# Varying an antibody Fv against an archaeal DUF1059 protein

The target was a DUF1059 domain-containing protein from Archaea. Its site was largely helical, with adjoining loops, and mixed aromatic side chains with polar and charged ones.

Target sequence: MFYISCTYKIMATFLYKCRDVGYDCGFEFSAHSRDDLMPRIRIHSRYAHNIYEMTDEMKKKVEEAIKQID

Starting Fv: VH: EVQLVQSGAEVKKPGESLKISCKGSGYTFTDYHIGWVRQMPGKGLEWMGMINPRSSIIYYSEKFKVQVTISADKSISTAYLQWSSLKASDTAMYYCARLIHWDYGAYDYWGQGTLVTVSS VL: DIVMTQTPLSLSVTPGQPASISCRSSQSLVSSDGDIFLHWYLQKPGQSPQLLIYEASKRASGVPDRFSGSGSGTDFTLKISRVEAEDVGVYYCMQDLKKSSTFGQGTKVEIK

The two are predicted to dock like this:
């Protein structure tokens, strides 16, 4: 039965823009979930902005900057 | 197309200075670290250090910290590796590589290498 | 510095047979957020190194699915399910957990 696979194909799109958290940076990344975005945002922040460990405050700021764009 | 093009092979004598280059193209140079890797003849890879061209922050391997200088000129998308006084033991192949930042944290593009030969 | 130890240092394989390379680190390469900072490179004879596996298990673009990586913490493995002639070269693991990186000693893979 294919009904479960049909529900998996209806996905939201979430967008992160590095500039929205205060960096002079053109990085943007989209994914189908917030949880898929976070590892990529951590890797970018580490290597582009030398943030090797995000504080809980920074994590919250990043989470709040993520927008659903369908 | 992303490319890292290194300066040509060098034949030097002990005590001479040297500056080799790595020019990046096909991407935004200041968005990625450039790392330098040494390979002595017949030996493995040794990480020497890396630079963030946007901030000019440099991280060195402890082994190489006092032996070389890493720098970059972001206006011409170029990173440099430099010796003030070469030794015969500096004879090696030197690679630059770009550290990817958006999908994974690894060196995804490598220069062709610069062979440095220091004759004693 | 984080020490990376590869075993074996040399491997001679009959074409079509599997190969397995181990990499052990002196400290965990997994961050508190669960990110894994272990990567594999291949240097074919006469060539620059090329990225093979990143984040322990993810294949770089264009890498055939006969290559797989696994492991966490301090113990990591690269497997080639069926070695081909084009797979000869030296395989390196590398860590970049902190502000410095370290390669393993390398594992030379040859065709028998």

Binder residues are labeled VH or VL, and numbering runs sequentially along each chain. All structures and effects on binding described here came from computational prediction, not laboratory measurement.

## 1. Glutamine in place of VH His33

The binder carrying glutamine in place of VH His33 was predicted to outperform the starting design, and became the running best. Both residues, in CDR-H1, lay against target Tyr47 and hydrogen-bonded to its backbone. The benefit may have come from CDR-H2, where VH Asn52 gained a hydrogen bond to target Asn50, VH Ile57 met that same residue, and VH Tyr59 reached target Tyr52.

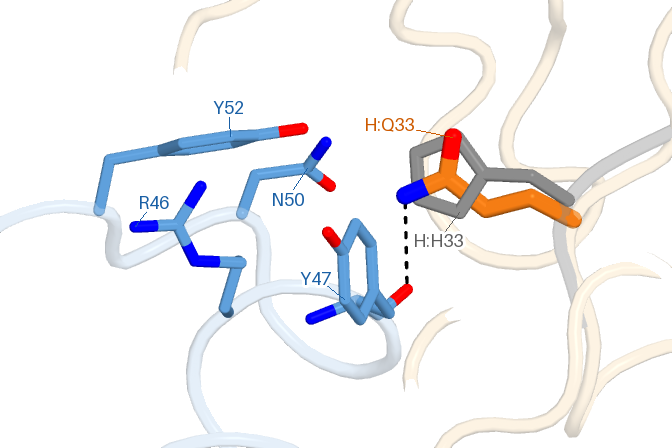
Glutamine (orange) in place of VH His33 (gray), with target Arg46, Tyr47, Asn50 and Tyr52 in blue. Each close-up shows one of several predicted models, with close polar atoms joined by dashes; the text counts only contacts that most of the models share.

## 2. Glycine in place of VH Tyr59

When glycine was modeled in place of VH Tyr59, the complex was essentially unaffected, and the running best stood. The ring's contact with target Tyr52 vanished, while VH Tyr32 settled against target Phe27, perhaps compensating.

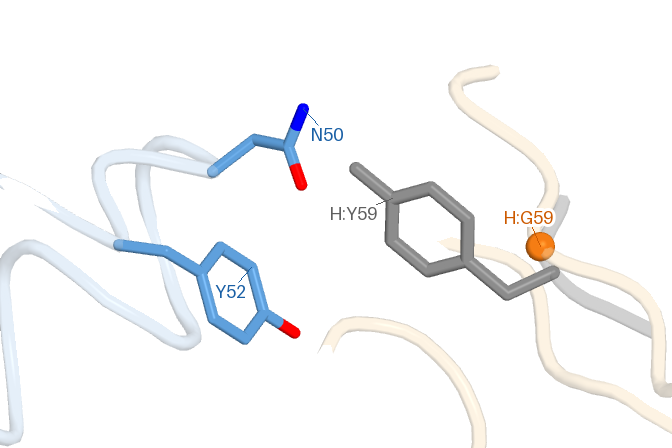
Glycine in place of VH Tyr59, with target Asn50 and Tyr52.

## 3. Isoleucine in place of VH Gly105, alanine in place of VL Lys99

This variant put isoleucine in place of VH Gly105 and alanine in place of VL Lys99, which appeared to impair modeled binding. The CDR-H3 glycine had grazed target Ile43 and Tyr47, yet the larger isoleucine found no lasting contact. Alanine, in CDR-L3, still touched target Tyr52 as lysine had. Neither swap could be blamed alone.

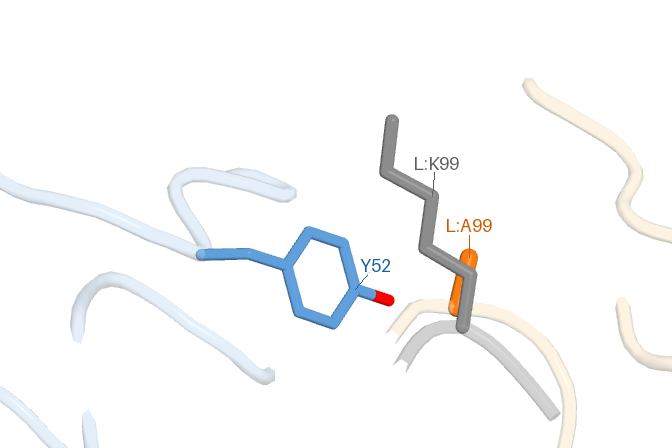
Alanine in place of VL Lys99, with target Tyr52.

## 4. Aspartate in place of VH His101, arginine in place of VL Lys99

Aspartate in place of VH His101, with arginine in place of VL Lys99, was computed to reduce affinity. The CDR-H3 histidine had hydrogen-bonded to target His44 and nestled against target His44, Tyr47 and Ala48. Aspartate held none of this, whereas arginine preserved the contact with target Tyr52. That suggested a short, charged side chain suited VH position 101 poorly, though the swaps were not separated.

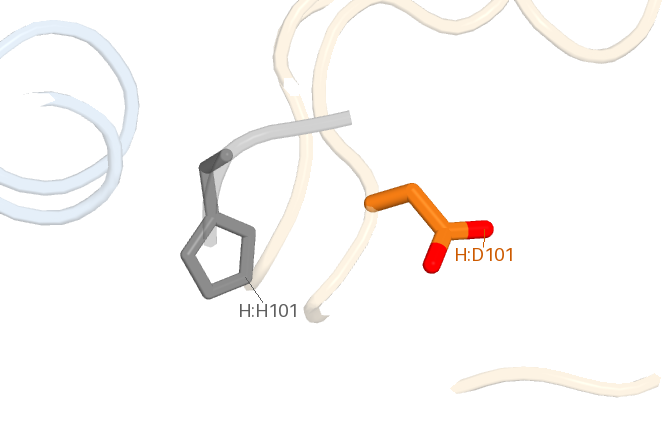
Aspartate in place of VH His101, with the old binder laid onto the new pose and no target residue near enough to draw.

## 5. Threonine in place of VH Ile57, methionine in place of VH Gly105

With threonine in place of VH Ile57 and methionine in place of VH Gly105, the binder fell far below the running best in predicted binding. Isoleucine had rested on target Asn50, and glycine had skimmed target Ile43 and Tyr47. The variant could not be placed reliably on the target, so there were no new contacts to interpret.

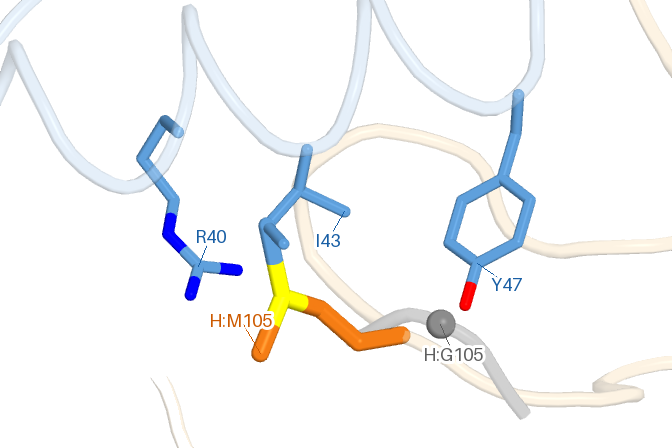
Methionine in place of VH Gly105, with target Arg40, Ile43 and Tyr47.

## 6. Leucine in place of VH Gly105, asparagine in place of VL Asp35

Modeling leucine in place of VH Gly105 and asparagine in place of VL Asp35 greatly destabilized the predicted complex. Asparagine lacked the charge behind the CDR-L1 aspartate's salt bridge to target Arg42, and leucine added bulk near target Ile43 and Tyr47. Either might have mattered, but again no trustworthy arrangement emerged.

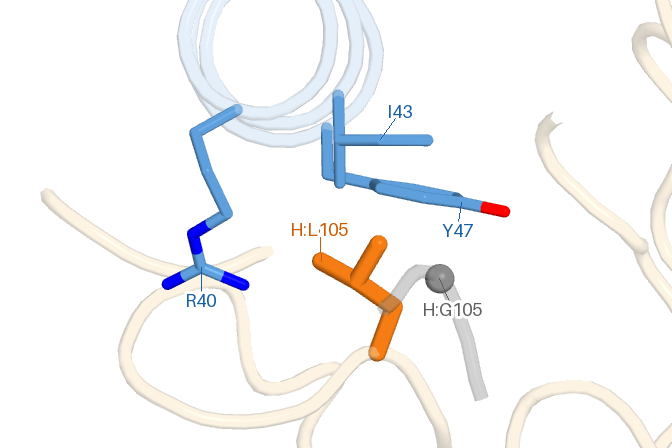
Leucine in place of VH Gly105, with target Arg40, Ile43 and Tyr47.

## 7. Asparagine in place of VL Asp96

Asparagine in place of VL Asp96 was predicted to be an affinity-enhancing swap, and joined the running best. This CDR-L3 position kept its backbone hydrogen bonds with target Arg46 and Tyr47, and its further bond to that tyrosine. Elsewhere, VL Asp33 lost its salt bridge to target Lys59. These contacts did not explain the gain; possibly a neutral amide cost less to shield from water than a carboxylate.

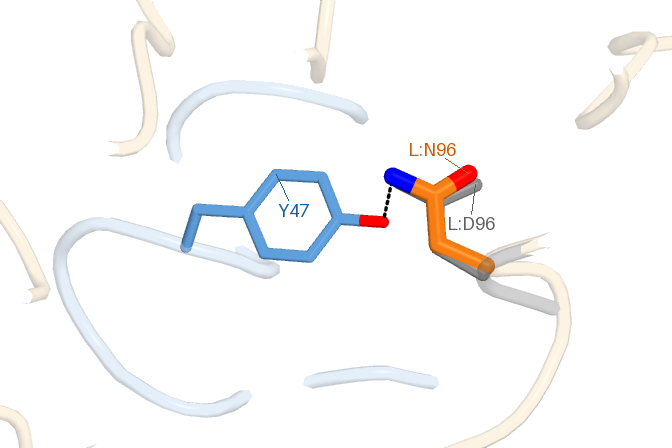
Asparagine in place of VL Asp96, with target Tyr47.

## 8. Lysine in place of VH Gly105

The next model placed lysine at VH Gly105, which appeared to impair binding severely. Lysine pressed against target Ile43 and Tyr47, which glycine had only brushed, while VH His101 lost touch with target Ala48. The long side chain probably disturbed CDR-H3, and its charge may have been unwelcome on this largely nonpolar patch.

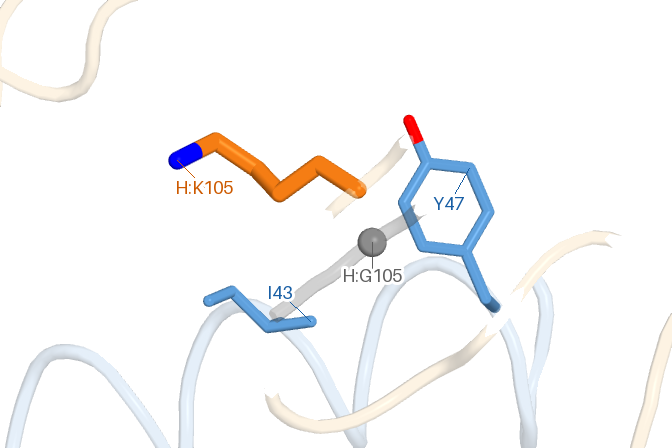
Lysine in place of VH Gly105, with target Ile43 and Tyr47.

## 9. Leucine in place of VL Phe37

The binder with leucine in place of VL Phe37 was expected to underperform the running best. The CDR-L1 phenylalanine had spanned target Ile43 and Arg46, about a helical turn apart, but leucine reached only the arginine. The salt bridge from VL Asp33 to target Lys59 returned, apparently without making up for the broad ring.

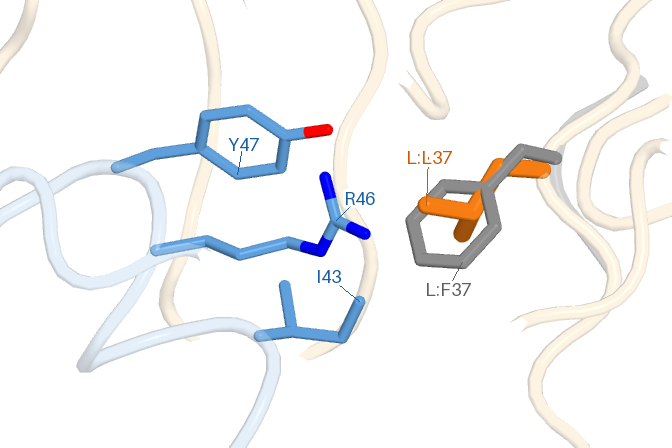
Leucine in place of VL Phe37, with target Ile43, Arg46 and Tyr47.

## 10. Methionine in place of VH Gly105

When methionine alone was modeled in place of VH Gly105, the complex was destabilized. It made fuller contact with target Ile43 and Tyr47, but VH His101 left target Ala48 and VL Phe37 left target Ile43. Since even an uncharged side chain did harm, bulk seemed the common problem at this position: new contacts came at the expense of existing ones.

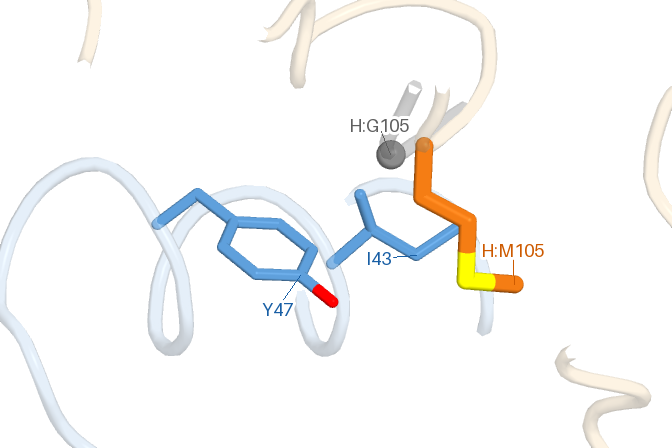
Methionine in place of VH Gly105, with target Ile43 and Tyr47.

## 11. Glycine in place of VL Asp33

This variant had glycine in place of VL Asp33, and its computed binding was weaker. The CDR-L1 aspartate had leaned on target Arg42; glycine made a backbone hydrogen bond to it instead. Losing a negative charge beside a basic surface, or loosening the loop, may have outweighed that bond.

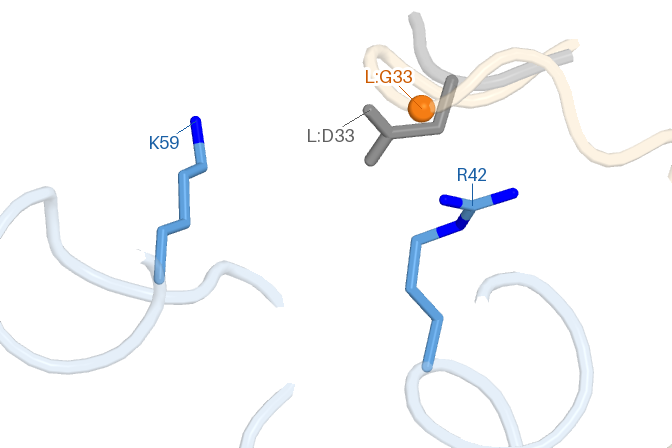
Glycine in place of VL Asp33, with target Arg42 and Lys59.

## 12. Serine in place of VH Ile100, asparagine in place of VH His101

Serine in place of VH Ile100, with asparagine in place of VH His101, raised predicted affinity, and both swaps entered the running best. Serine, like isoleucine, stayed at the fringe of target Tyr47, and it also grazed target Ile43.

Asparagine kept histidine's contacts with target Phe27 and Ala48 and its backbone-to-backbone bond with target His44. The other hydrogen bond to that residue now involved backbone too. Asparagine also touched target Tyr47, and VH Trp102 came against target Arg40. CDR-H3 may have seated more snugly, but the credit belonged to the pair.

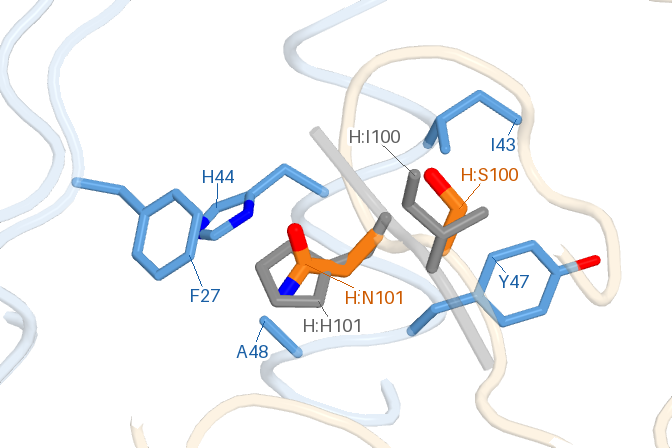
Serine in place of VH Ile100 and asparagine in place of VH His101, with target Phe27, Ile43, His44, Tyr47 and Ala48.

## 13. Leucine in place of VH Tyr59

Carrying leucine in place of VH Tyr59, the binder trailed the running best in predicted binding. By now the tyrosine both touched target Tyr52 and hydrogen-bonded to target Asn50; leucine kept only the former contact. VH Ser55 also lost its bond to target Asn50, and VH Asn101 left target Phe27. Because glycine had been tolerated earlier, tyrosine may have mattered only once this polar network had formed.

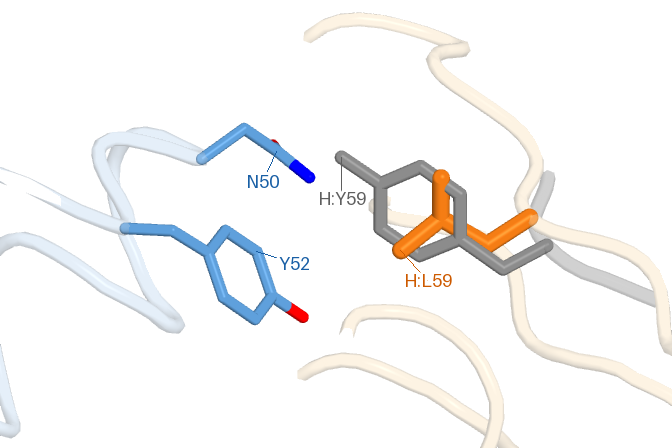
Leucine in place of VH Tyr59, with target Asn50 and Tyr52.

## 14. Leucine in place of VH Asn101

With leucine in place of VH Asn101, the modeled complex was strongly destabilized. Leucine still met target Phe27 and Tyr47, but gave up target Ala48 and the hydrogen bonds to target His44. VH Asn52 gained a bond to the backbone of target Tyr47, evidently too little to compensate. As leucine and asparagine are similar in size, polarity was the likelier requirement.

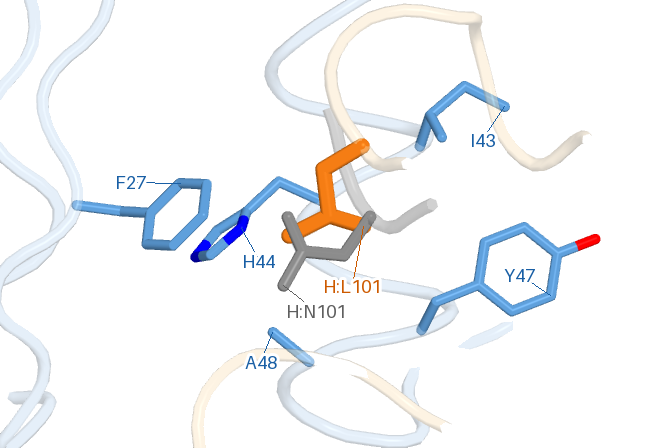
Leucine in place of VH Asn101, with target Phe27, Ile43, His44, Tyr47 and Ala48.

## 15. Serine in place of VL Asp35

Serine was modeled in place of VL Asp35 and appeared to impair binding. The salt bridge to target Arg42 gave way to glancing contact with target Pro39 and Arg40. VL Asp33 took over the bridge, but VH Tyr59 lost its bond to target Asn50 and VH Trp102 slipped off target Arg40. The original charge pair may have helped orient the whole Fv.

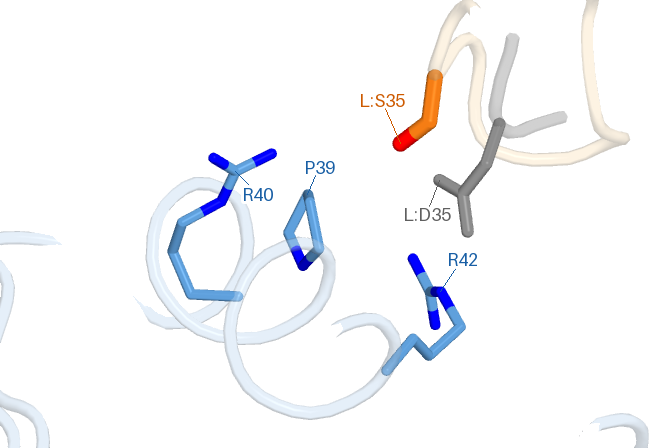
Serine in place of VL Asp35, with target Pro39, Arg40 and Arg42.

## 16. Isoleucine in place of VH Asn52

Isoleucine in place of VH Asn52 was predicted to be an affinity-reducing swap. Asparagine had hydrogen-bonded to target Asn50 and the backbone of target Ala48, whereas isoleucine merely rested on target Asn50. VH Ser55 and VH Tyr59 lost their bonds to that residue, and the tyrosine also left target Tyr52, suggesting that the amide had organized its CDR-H2 neighbors.

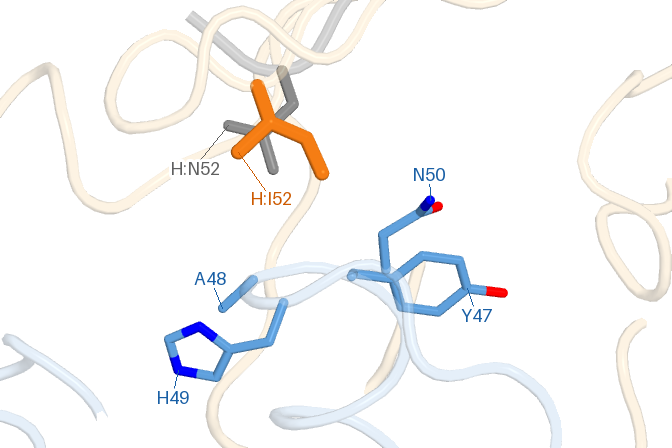
Isoleucine in place of VH Asn52, with target Tyr47, Ala48, His49 and Asn50.

## What the predictions favored

The best design overall was variant 12, combining VH Gln33, VH Ser100, VH Asn101 and VL Asn96. It was predicted to bind far better than the starting Fv, and its interface was modeled with confidence.

Final Fv: VH: EVQLVQSGAEVKKPGESLKISCKGSGYTFTDYQIGWVRQMPGKGLEWMGMINPRSSIIYYSEKFKVQVTISADKSISTAYLQWSSLKASDTAMYYCARLSNWDYGAYDYWGQGTLVTVSS VL: DIVMTQTPLSLSVTPGQPASISCRSSQSLVSSDGDIFLHWYLQKPGQSPQLLIYEASKRASGVPDRFSGSGSGTDFTLKISRVEAEDVGVYYCMQNLKKSSTFGQGTKVEIK

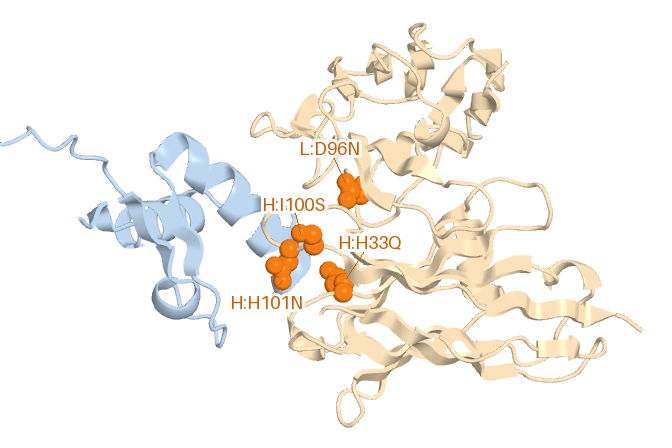
The whole final complex, with the target pale blue, the binder pale orange and side chains that differ from the start as orange spheres.

The predictions favored neutral, hydrogen-bonding side chains along target His44 to Asn50. VH Gln33 and VL Asn96 engaged target Tyr47, VH Asn101 (introduced with VH Ser100) bonded to target His44, and VH Asn52 held target Asn50, supported by VH Ser55 and VH Tyr59. They also favored an aromatic ring at VL position 37 across target Ile43 and Arg46, and aspartates at VL positions 33 and 35 facing target Lys59 and Arg42.

They argued against enlarging VH Gly105, putting aliphatic side chains at VH positions 52, 59 or 101, removing the CDR-L1 negative charges and, less certainly, placing an acid at VH position 101.